The target was a bacterial protein of the BtpA/SgcQ family; the stretch used here may be only one domain of it. The binder was a nanobody of 118 residues, and its residues are numbered straight along the chain, not by an antibody scheme.

Target sequence: MNRFRALFPGDKTIIGMIHLPPLPGYPESRGIDHAIQHAVADLHVLEQAGVDGVWIENEYDRPHRVTAEPETIAAMTAITRTVVQESNGVIVGCEILLNDPKASLAVARMSGAGFIRTDYFVDAMTRPEYGEFEIDADNLLIYRSAIDADDILILADIQVKYARMIRKRPLRESAQLACEKQADAIVVTGDLTGDAPVVEHLREAAKGVAASGQDTPILIGSGLDAKNATTLLADCGGAIVGTALMRDKAVDAGSVRALMRSLGN

Starting nanobody: QVQLQESGGGLVQAGGSLRLSCAASGSTGRLLVMGWYRQAPGKEREFVAAIRRRGSTDYADSVKGRFTISRDNAKNTVYLQMNSLKPEDTAVYYCAVYEGGYGSRNYWGQGTQVTVSS

Predicted starting complex, target first:
């Protein structure tokens, strides 16, 4: 049984992204109340447009820390908890960038979020400014159980944008391994911010999911818009929609509404 | 903790109808998604239907046009009207709910048997 569909029934799931302004602990922060007001405003725009879920991340904490500081975890918990309380029908998720899925799970557990995203799950990858990333997916699952968070879903990127594989392999092999490590959904991105994956990437990931013997959904993690949605969603189970639907670092209602209309919503 | 009380299962002839109910109690948050799953002997549990708090619905292809899901938010109760039943609908039917808010969780009922005789 696919746990993602228990939370998101239907064939095509749309999750809207909420990019937070700089949080306390960063010099450009305008404080926790400002961040909360921003997040709630974006929640309402996304809810009114008819998305199935929302996703909160600390995008504008610049530079990102690889693992979260205590004040970031605290701020993310306060913001995510408020968004959960304000939600009137959408499922709420969160992620602490850059690579702290345990901290993301802790925030989700304490705030009532239903899922996290992790950019690194089964792939050892490198970025020039941060070095190498590898997590122990089995250890992450043990941690989830240890904090009584087994019901919180893990949406896992495979071969994520901006990073390079340390050990190259076909995308289907990353997809298969992520399923074997119990990802609740597989996220496929394009090569750059705002780029959608090509259909061949989605089909390659689908071959990996099929080889695992599971029915794990594949989500587009970047670049979906009203012009490409019908084509791309024919080959996957949904999308996380973000930068392409934003203006001035906030969700643009017109863009989100246009996307949802193109999907028959 | 949310407790689920299922009712309405039983034995029925092919072509007949049944209505399942599942009442949820003990919730401290909103029940964002409510739904029904089923498991036939020797098969994996499969999705049947779901309804979101705001009223939108989803159905498995195998039941579209025959089954109707509805909910009563004041009673925290979900219903499954099953018409034109076929022997392949025979299964244990499970209620499932997702509670939002603090400590969000999925909850499952104990299941109710539906048997459709030919």

The site was built mostly from loops of the target: Phe8 to Gly10, Ser87 to Val90, Gly112 to Gly114, and Asp148 to Ile152. Helix residues Arg3, Ala6, Leu7, Glu47 and Arg109 bordered them, and strand residues Ile91 and Leu153 added greasy surface. The patch therefore mixed nonpolar ground with acidic groups and exposed backbone.

In the starting model, the nanobody's CDR1 placed Arg30 at Ser87, Leu32 on Ile91 and Val33 on Pro9. From CDR2, Arg52 formed a salt bridge with target Asp52, and Ala50 and Asp58 lay near Pro9. From CDR3, Tyr98 covered Leu7 and Ile91, Arg105 paired with Asp148, and Asn106 bonded to Asp151 through its backbone. Everything here, structures and outcomes alike, was computed by a structure prediction model, and no experiment has checked it.

The first step put tyrosine in place of Asp58, in the nanobody's CDR2. It was predicted to boost binding by a large margin, and it became the baseline. Asp58 had rested against Pro9 and Gly10 of the target, and Tyr58 covered the same two residues, while Arg52 gave up a hydrogen bond to the backbone of Pro9. A likely reason is that an aromatic ring suits a proline and glycine surface better than a charged carboxylate does.

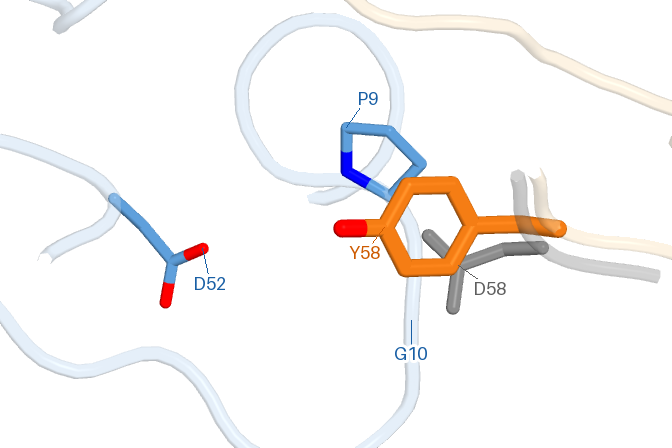
Tyrosine (orange) in place of the binder's Asp58 (gray), with target residues Pro9, Gly10 and Asp52 in blue. Throughout, dashed lines are the polar contacts of just the one model drawn; the text counts only contacts that most of the models share.

The next mutation was tryptophan in place of Val33, in CDR1. Predicted binding was far weaker, so the baseline stood. Trp33 still touched Pro9, as Val33 had, and Phe47 and Tyr58 of the nanobody even gained contacts with Pro9 and Asp52. In CDR3, however, Ser104 lost its packing on Gly112 and Arg105 its salt bridge with Asp148. The extra bulk probably cost more at CDR3 than it earned at Pro9.

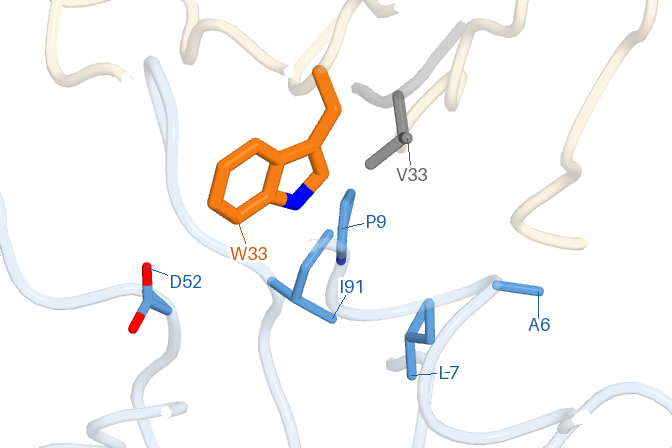
Tryptophan in place of the binder's Val33, shown with target residues Ala6, Leu7, Pro9, Asp52 and Ile91.

The same position then received serine in place of Val33. The modelled interface deteriorated badly, and the mutation was dropped. The model found no placement it could trust, so there were no new contacts to compare with valine's hold on Pro9. Serine is smaller and polar, which may make it a poor partner for that nonpolar residue.

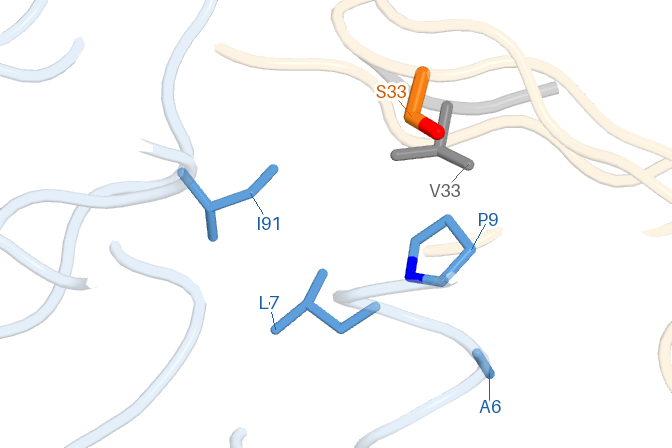
Serine in place of the binder's Val33, near target residues Ala6, Leu7, Pro9 and Ile91.

Attention moved to CDR3, with isoleucine in place of Tyr98. This was predicted to diminish binding severely, and the baseline was kept. Tyr98 had lain across Leu7 and Ile91 of the target; with Ile98 the binder had no reliable placement. Isoleucine is greasy enough for such neighbours, so the missing aromatic ring, with its broader surface, is the likelier problem.

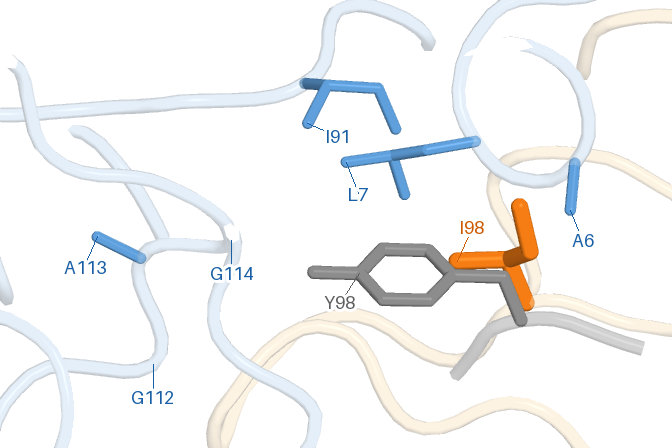
Isoleucine in place of the binder's Tyr98, with target residues Ala6, Leu7, Ile91 and Gly112 to Gly114.

Three mutations came together in the following step: glutamate in place of Arg30, leucine in place of Tyr58 and glutamate in place of Tyr98. Predicted binding was much weaker, and none was retained. The baseline's hydrogen bond from Arg30 to the backbone of Ser87, Tyr58's cover of Pro9 and Gly10, and Tyr98's packing on Leu7 and Ile91 all lacked a trustworthy replacement. Glutamate would put a charge beside nonpolar Leu7 and Ile91, a plausible fault, but the step cannot divide the blame.

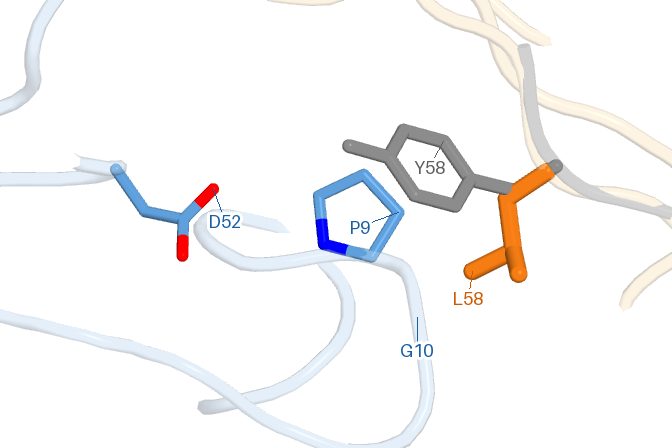
Leucine in place of the binder's Tyr58, laid onto the earlier design's pose, with target residues Pro9, Gly10 and Asp52.

Next came tyrosine in place of Arg53, in CDR2. The modelled interface improved clearly, and the mutation was carried into the baseline. Arg53 had made a hydrogen bond to Asn88 of the target. Tyr53 gave that up and instead lay against both Asn88 and Gly89. The broad aromatic face seems to have been worth more on this loop than the single polar contact.

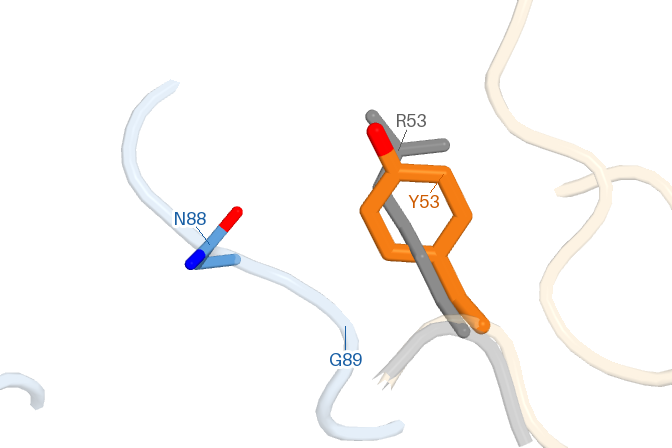
Tyrosine in place of the binder's Arg53, beside target residues Asn88 and Gly89.

Position 98 returned with serine in place of Tyr98. Predicted binding was weaker, though not as drastically as with isoleucine, and the baseline did not change. Ser98 lost the packing on Leu7 and Ile91 but made a hydrogen bond to the backbone of Ala6, while Tyr102 gained contact with Met110. That new bond may have softened the loss of the ring without making it good.

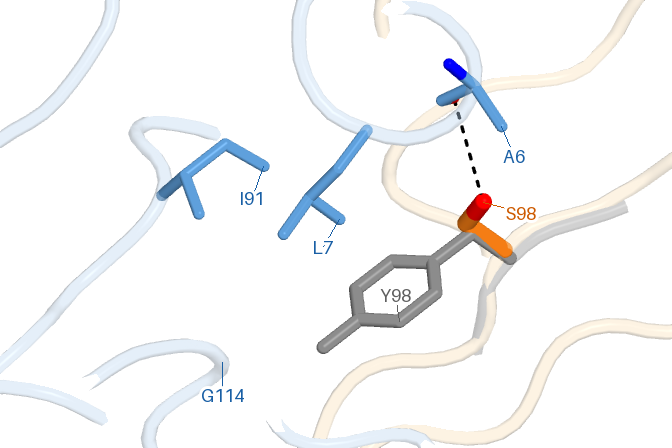
Serine in place of the binder's Tyr98, with target residues Ala6, Leu7, Ile91 and Gly114.

Histidine in place of Arg54, also in CDR2, left predicted binding essentially level, and the baseline kept its arginine. Arg54 had held the backbone of Glu47 through a hydrogen bond and packed on Asn88 and Gly89. His54 lost the bond and only grazed the two loop residues. Trp108 of the nanobody picked up contact with Met1, which may have offset part of the loss.

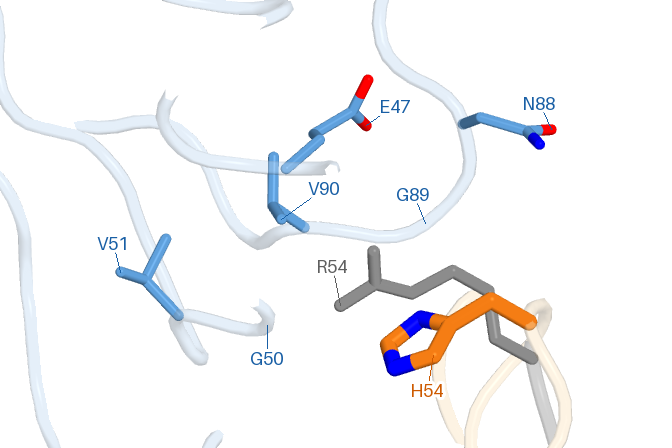
Histidine in place of the binder's Arg54, near target residues Glu47, Gly50, Val51 and Asn88 to Val90.

A triple step in CDR3 followed: tryptophan in place of both Tyr98 and Tyr102, and glutamine in place of Arg105. It was predicted to diminish binding greatly, and the baseline stayed. Trp98 kept Leu7 but lost Ile91. Trp102 kept its packing on Arg81 and added Met110, but lost a hydrogen bond to Arg81. Gln105 touched Asp151 and no longer had the charge to pair with Asp148. Losing that salt bridge is a reasonable suspect, though the three effects cannot be separated.

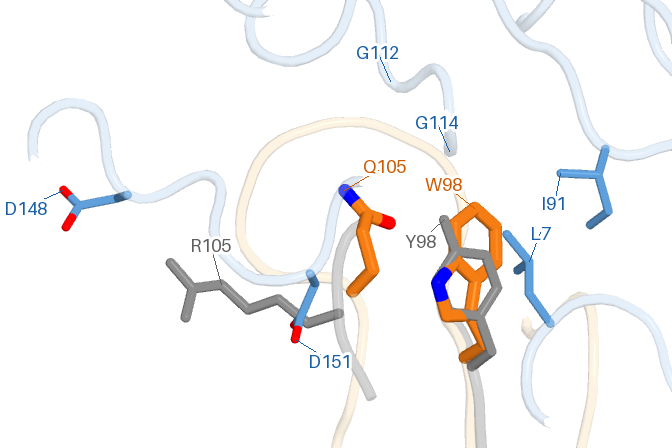
Tryptophan in place of the binder's Tyr98 and glutamine in place of Arg105, with target residues Leu7, Ile91, Gly112, Gly114, Asp148 and Asp151.

Another triple paired proline in place of Leu32 with alanine in place of Arg52 and arginine in place of Tyr102. The modelled interface deteriorated sharply, and all three were set aside. The nanobody shifted on the target. Pro32 still covered Gly89 and Ile91, and added Val90, but Ala52 lost the salt bridge with the target's Asp52 and Arg102 found no lasting partner. The contacts of Arg30, Tyr37 and Ala50 went as well. The lost charge pair at Asp52 may have contributed, but so may either of the other changes.

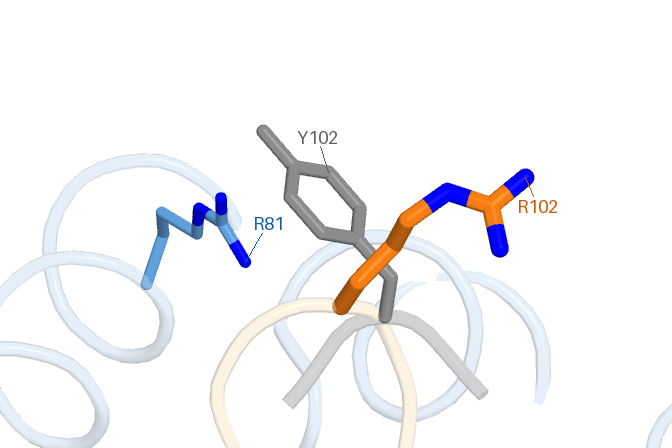
Arginine in place of the binder's Tyr102, shown with target residue Arg81.

With leucine in place of Arg30, in CDR1, predicted binding held about even, and the baseline was left alone. Arg30 had bonded to the backbone of Ser87; Leu30 merely brushed Ser87, Asn88 and Gly89. By this prediction, that one hydrogen bond at the rim contributed little on balance.

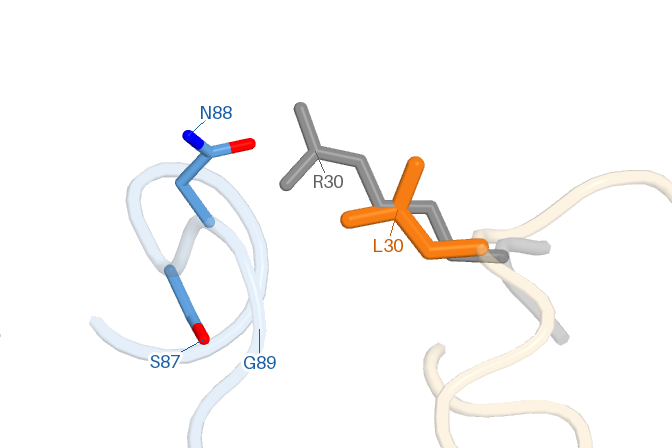
Leucine in place of the binder's Arg30, near target residues Ser87, Asn88 and Gly89.

The next step joined glycine in place of Thr28, arginine in place of Tyr102 and phenylalanine in place of Asn106. Predicted binding was far stronger, and all three entered the baseline. Position 28 had no steady contact before or after. Arg102 gave up Arg81 and came only loosely near Arg109. Phe106 kept the backbone hydrogen bond to Asp151 and added packing on Ala6, Leu7 and Asp151. Trp108 gained Met1, while Tyr98 let go of Ile91. The new nonpolar cover from Phe106 is the most visible gain, but this step alone did not isolate it.

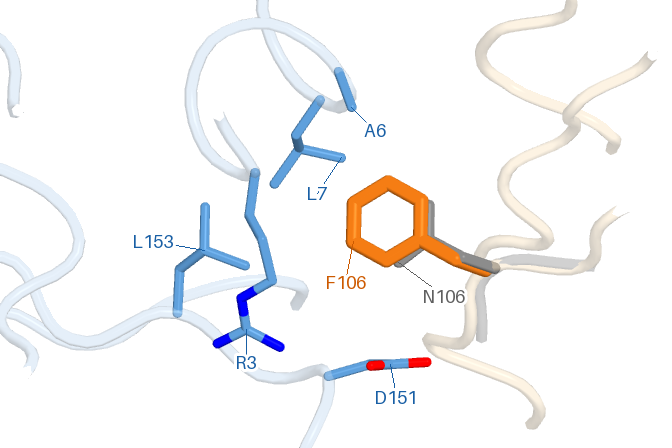
Phenylalanine in place of the binder's Asn106, with target residues Arg3, Ala6, Leu7, Asp151 and Leu153.

Leucine in place of Phe106 then tested that position by itself. The modelled interface became plainly worse, and phenylalanine remained. Leu106 kept Ala6 and the backbone bond to Asp151 but lost its packing on Leu7 and Asp151. Tyr98 regained Ile91, and Tyr53 lost Asn88. The smaller side chain, lacking a ring, probably covered too little of this patch.

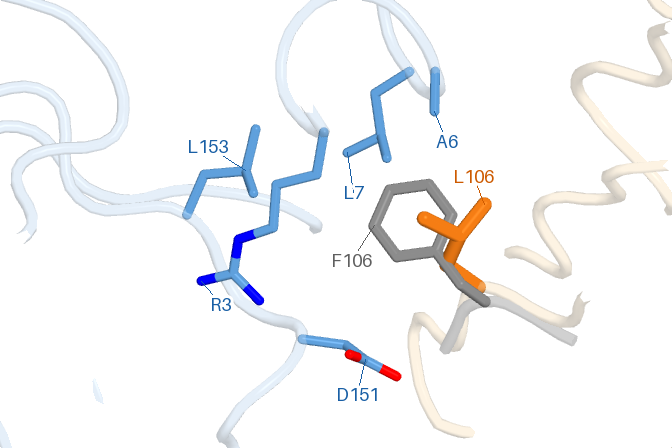
Leucine in place of the binder's Phe106, with target residues Arg3, Ala6, Leu7, Asp151 and Leu153.

Tyrosine in place of Arg102 restored the original residue there. Predicted binding was practically unchanged, and the baseline kept arginine. Tyr102 packed on Arg81 again, whereas Arg102 had barely reached Arg109. Neither contact seemed to count for much, which suggests that the earlier gain owed little to position 102.

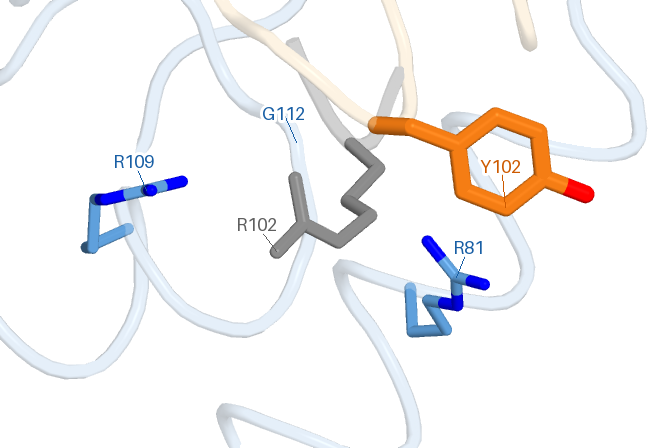
Tyrosine in place of the binder's Arg102, near target residues Arg81, Arg109 and Gly112.

One more triple set leucine in place of Arg30, tryptophan in place of Ala50 and asparagine in place of Arg52. It was predicted to weaken binding heavily, and the baseline was untouched. No dependable placement emerged. Leucine at position 30 had been tolerated alone, so suspicion falls on the other two: tryptophan is far bulkier than the alanine resting on Pro9, and asparagine cannot form arginine's salt bridge with Asp52. Which mattered more is unknown.

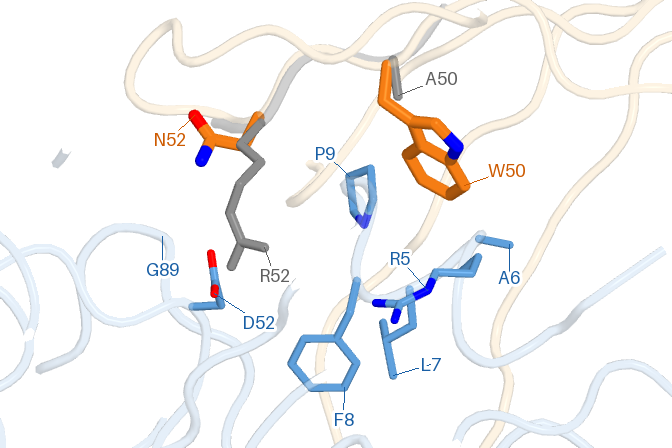
Asparagine in place of the binder's Arg52 and tryptophan in place of Ala50, laid onto the earlier design's pose, with target residues Arg5 to Pro9, Asp52 and Gly89.

In the last step, isoleucine in place of Tyr58 made predicted binding far weaker, and tyrosine stayed. Ile58 still touched Pro9 and Gly10, so the listed contacts do not explain the drop. The loss of the aromatic ring is a possible cause.

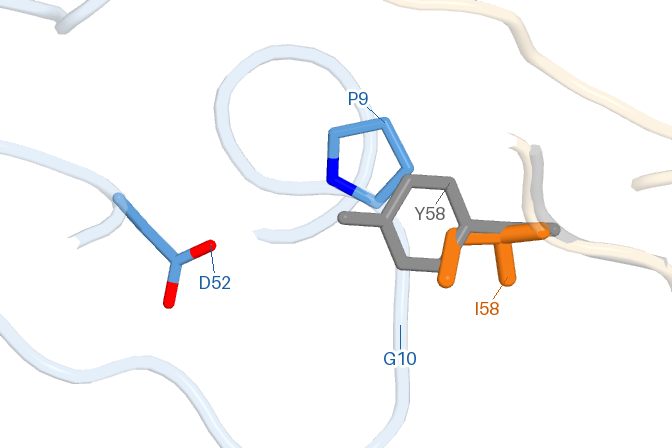
Isoleucine in place of the binder's Tyr58, with target residues Pro9, Gly10 and Asp52.

The overall best was therefore the baseline set by the step that brought in Gly28, Arg102 and Phe106, which already carried Tyr53 and Tyr58. Its modelled interface was confident, and its predicted binding was far stronger than the starting design's.

Final nanobody: QVQLQESGGGLVQAGGSLRLSCAASGSGGRLLVMGWYRQAPGKEREFVAAIRYRGSTYYADSVKGRFTISRDNAKNTVYLQMNSLKPEDTAVYYCAVYEGGRGSRFYWGQGTQVTVSS

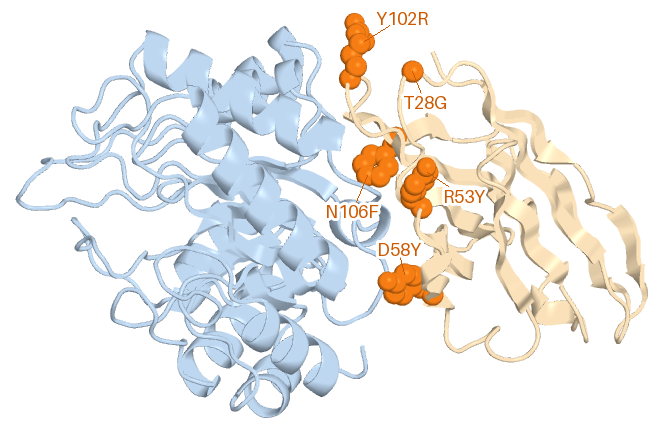
The whole final complex, with the target in pale blue, the binder in pale orange and the side chains that differ from the start as orange spheres.

For this target, the predictions favor aromatic side chains at several nanobody positions. Tyrosine suits position 58, against Pro9 and Gly10, where aspartate and isoleucine both fared much worse. Tyrosine also beat arginine at 53, over Asn88 and Gly89. At 98, beside Leu7, tyrosine outdid isoleucine and serine; glutamate and tryptophan failed there only in company. Phenylalanine at 106 covers Ala6 and Leu7 better than leucine does.

Position 33 wants a compact nonpolar residue such as valine facing Pro9, since both a bulky tryptophan and a polar serine were costly. Arginines at 52 and 105 answer the target's Asp52 and Asp148. Keeping both is the cautious choice, although their replacements were tried only alongside other mutations. The same doubt covers small alanine at 50.

Positions 30, 54 and 102 looked forgiving, since single changes there moved the prediction little. What to avoid is bulk at 33, the loss of the ring at 58, 98 or 106, and the assumption that keeping a contact keeps the binding: Ile58 touched the same residues as Tyr58 and was still predicted to be far worse.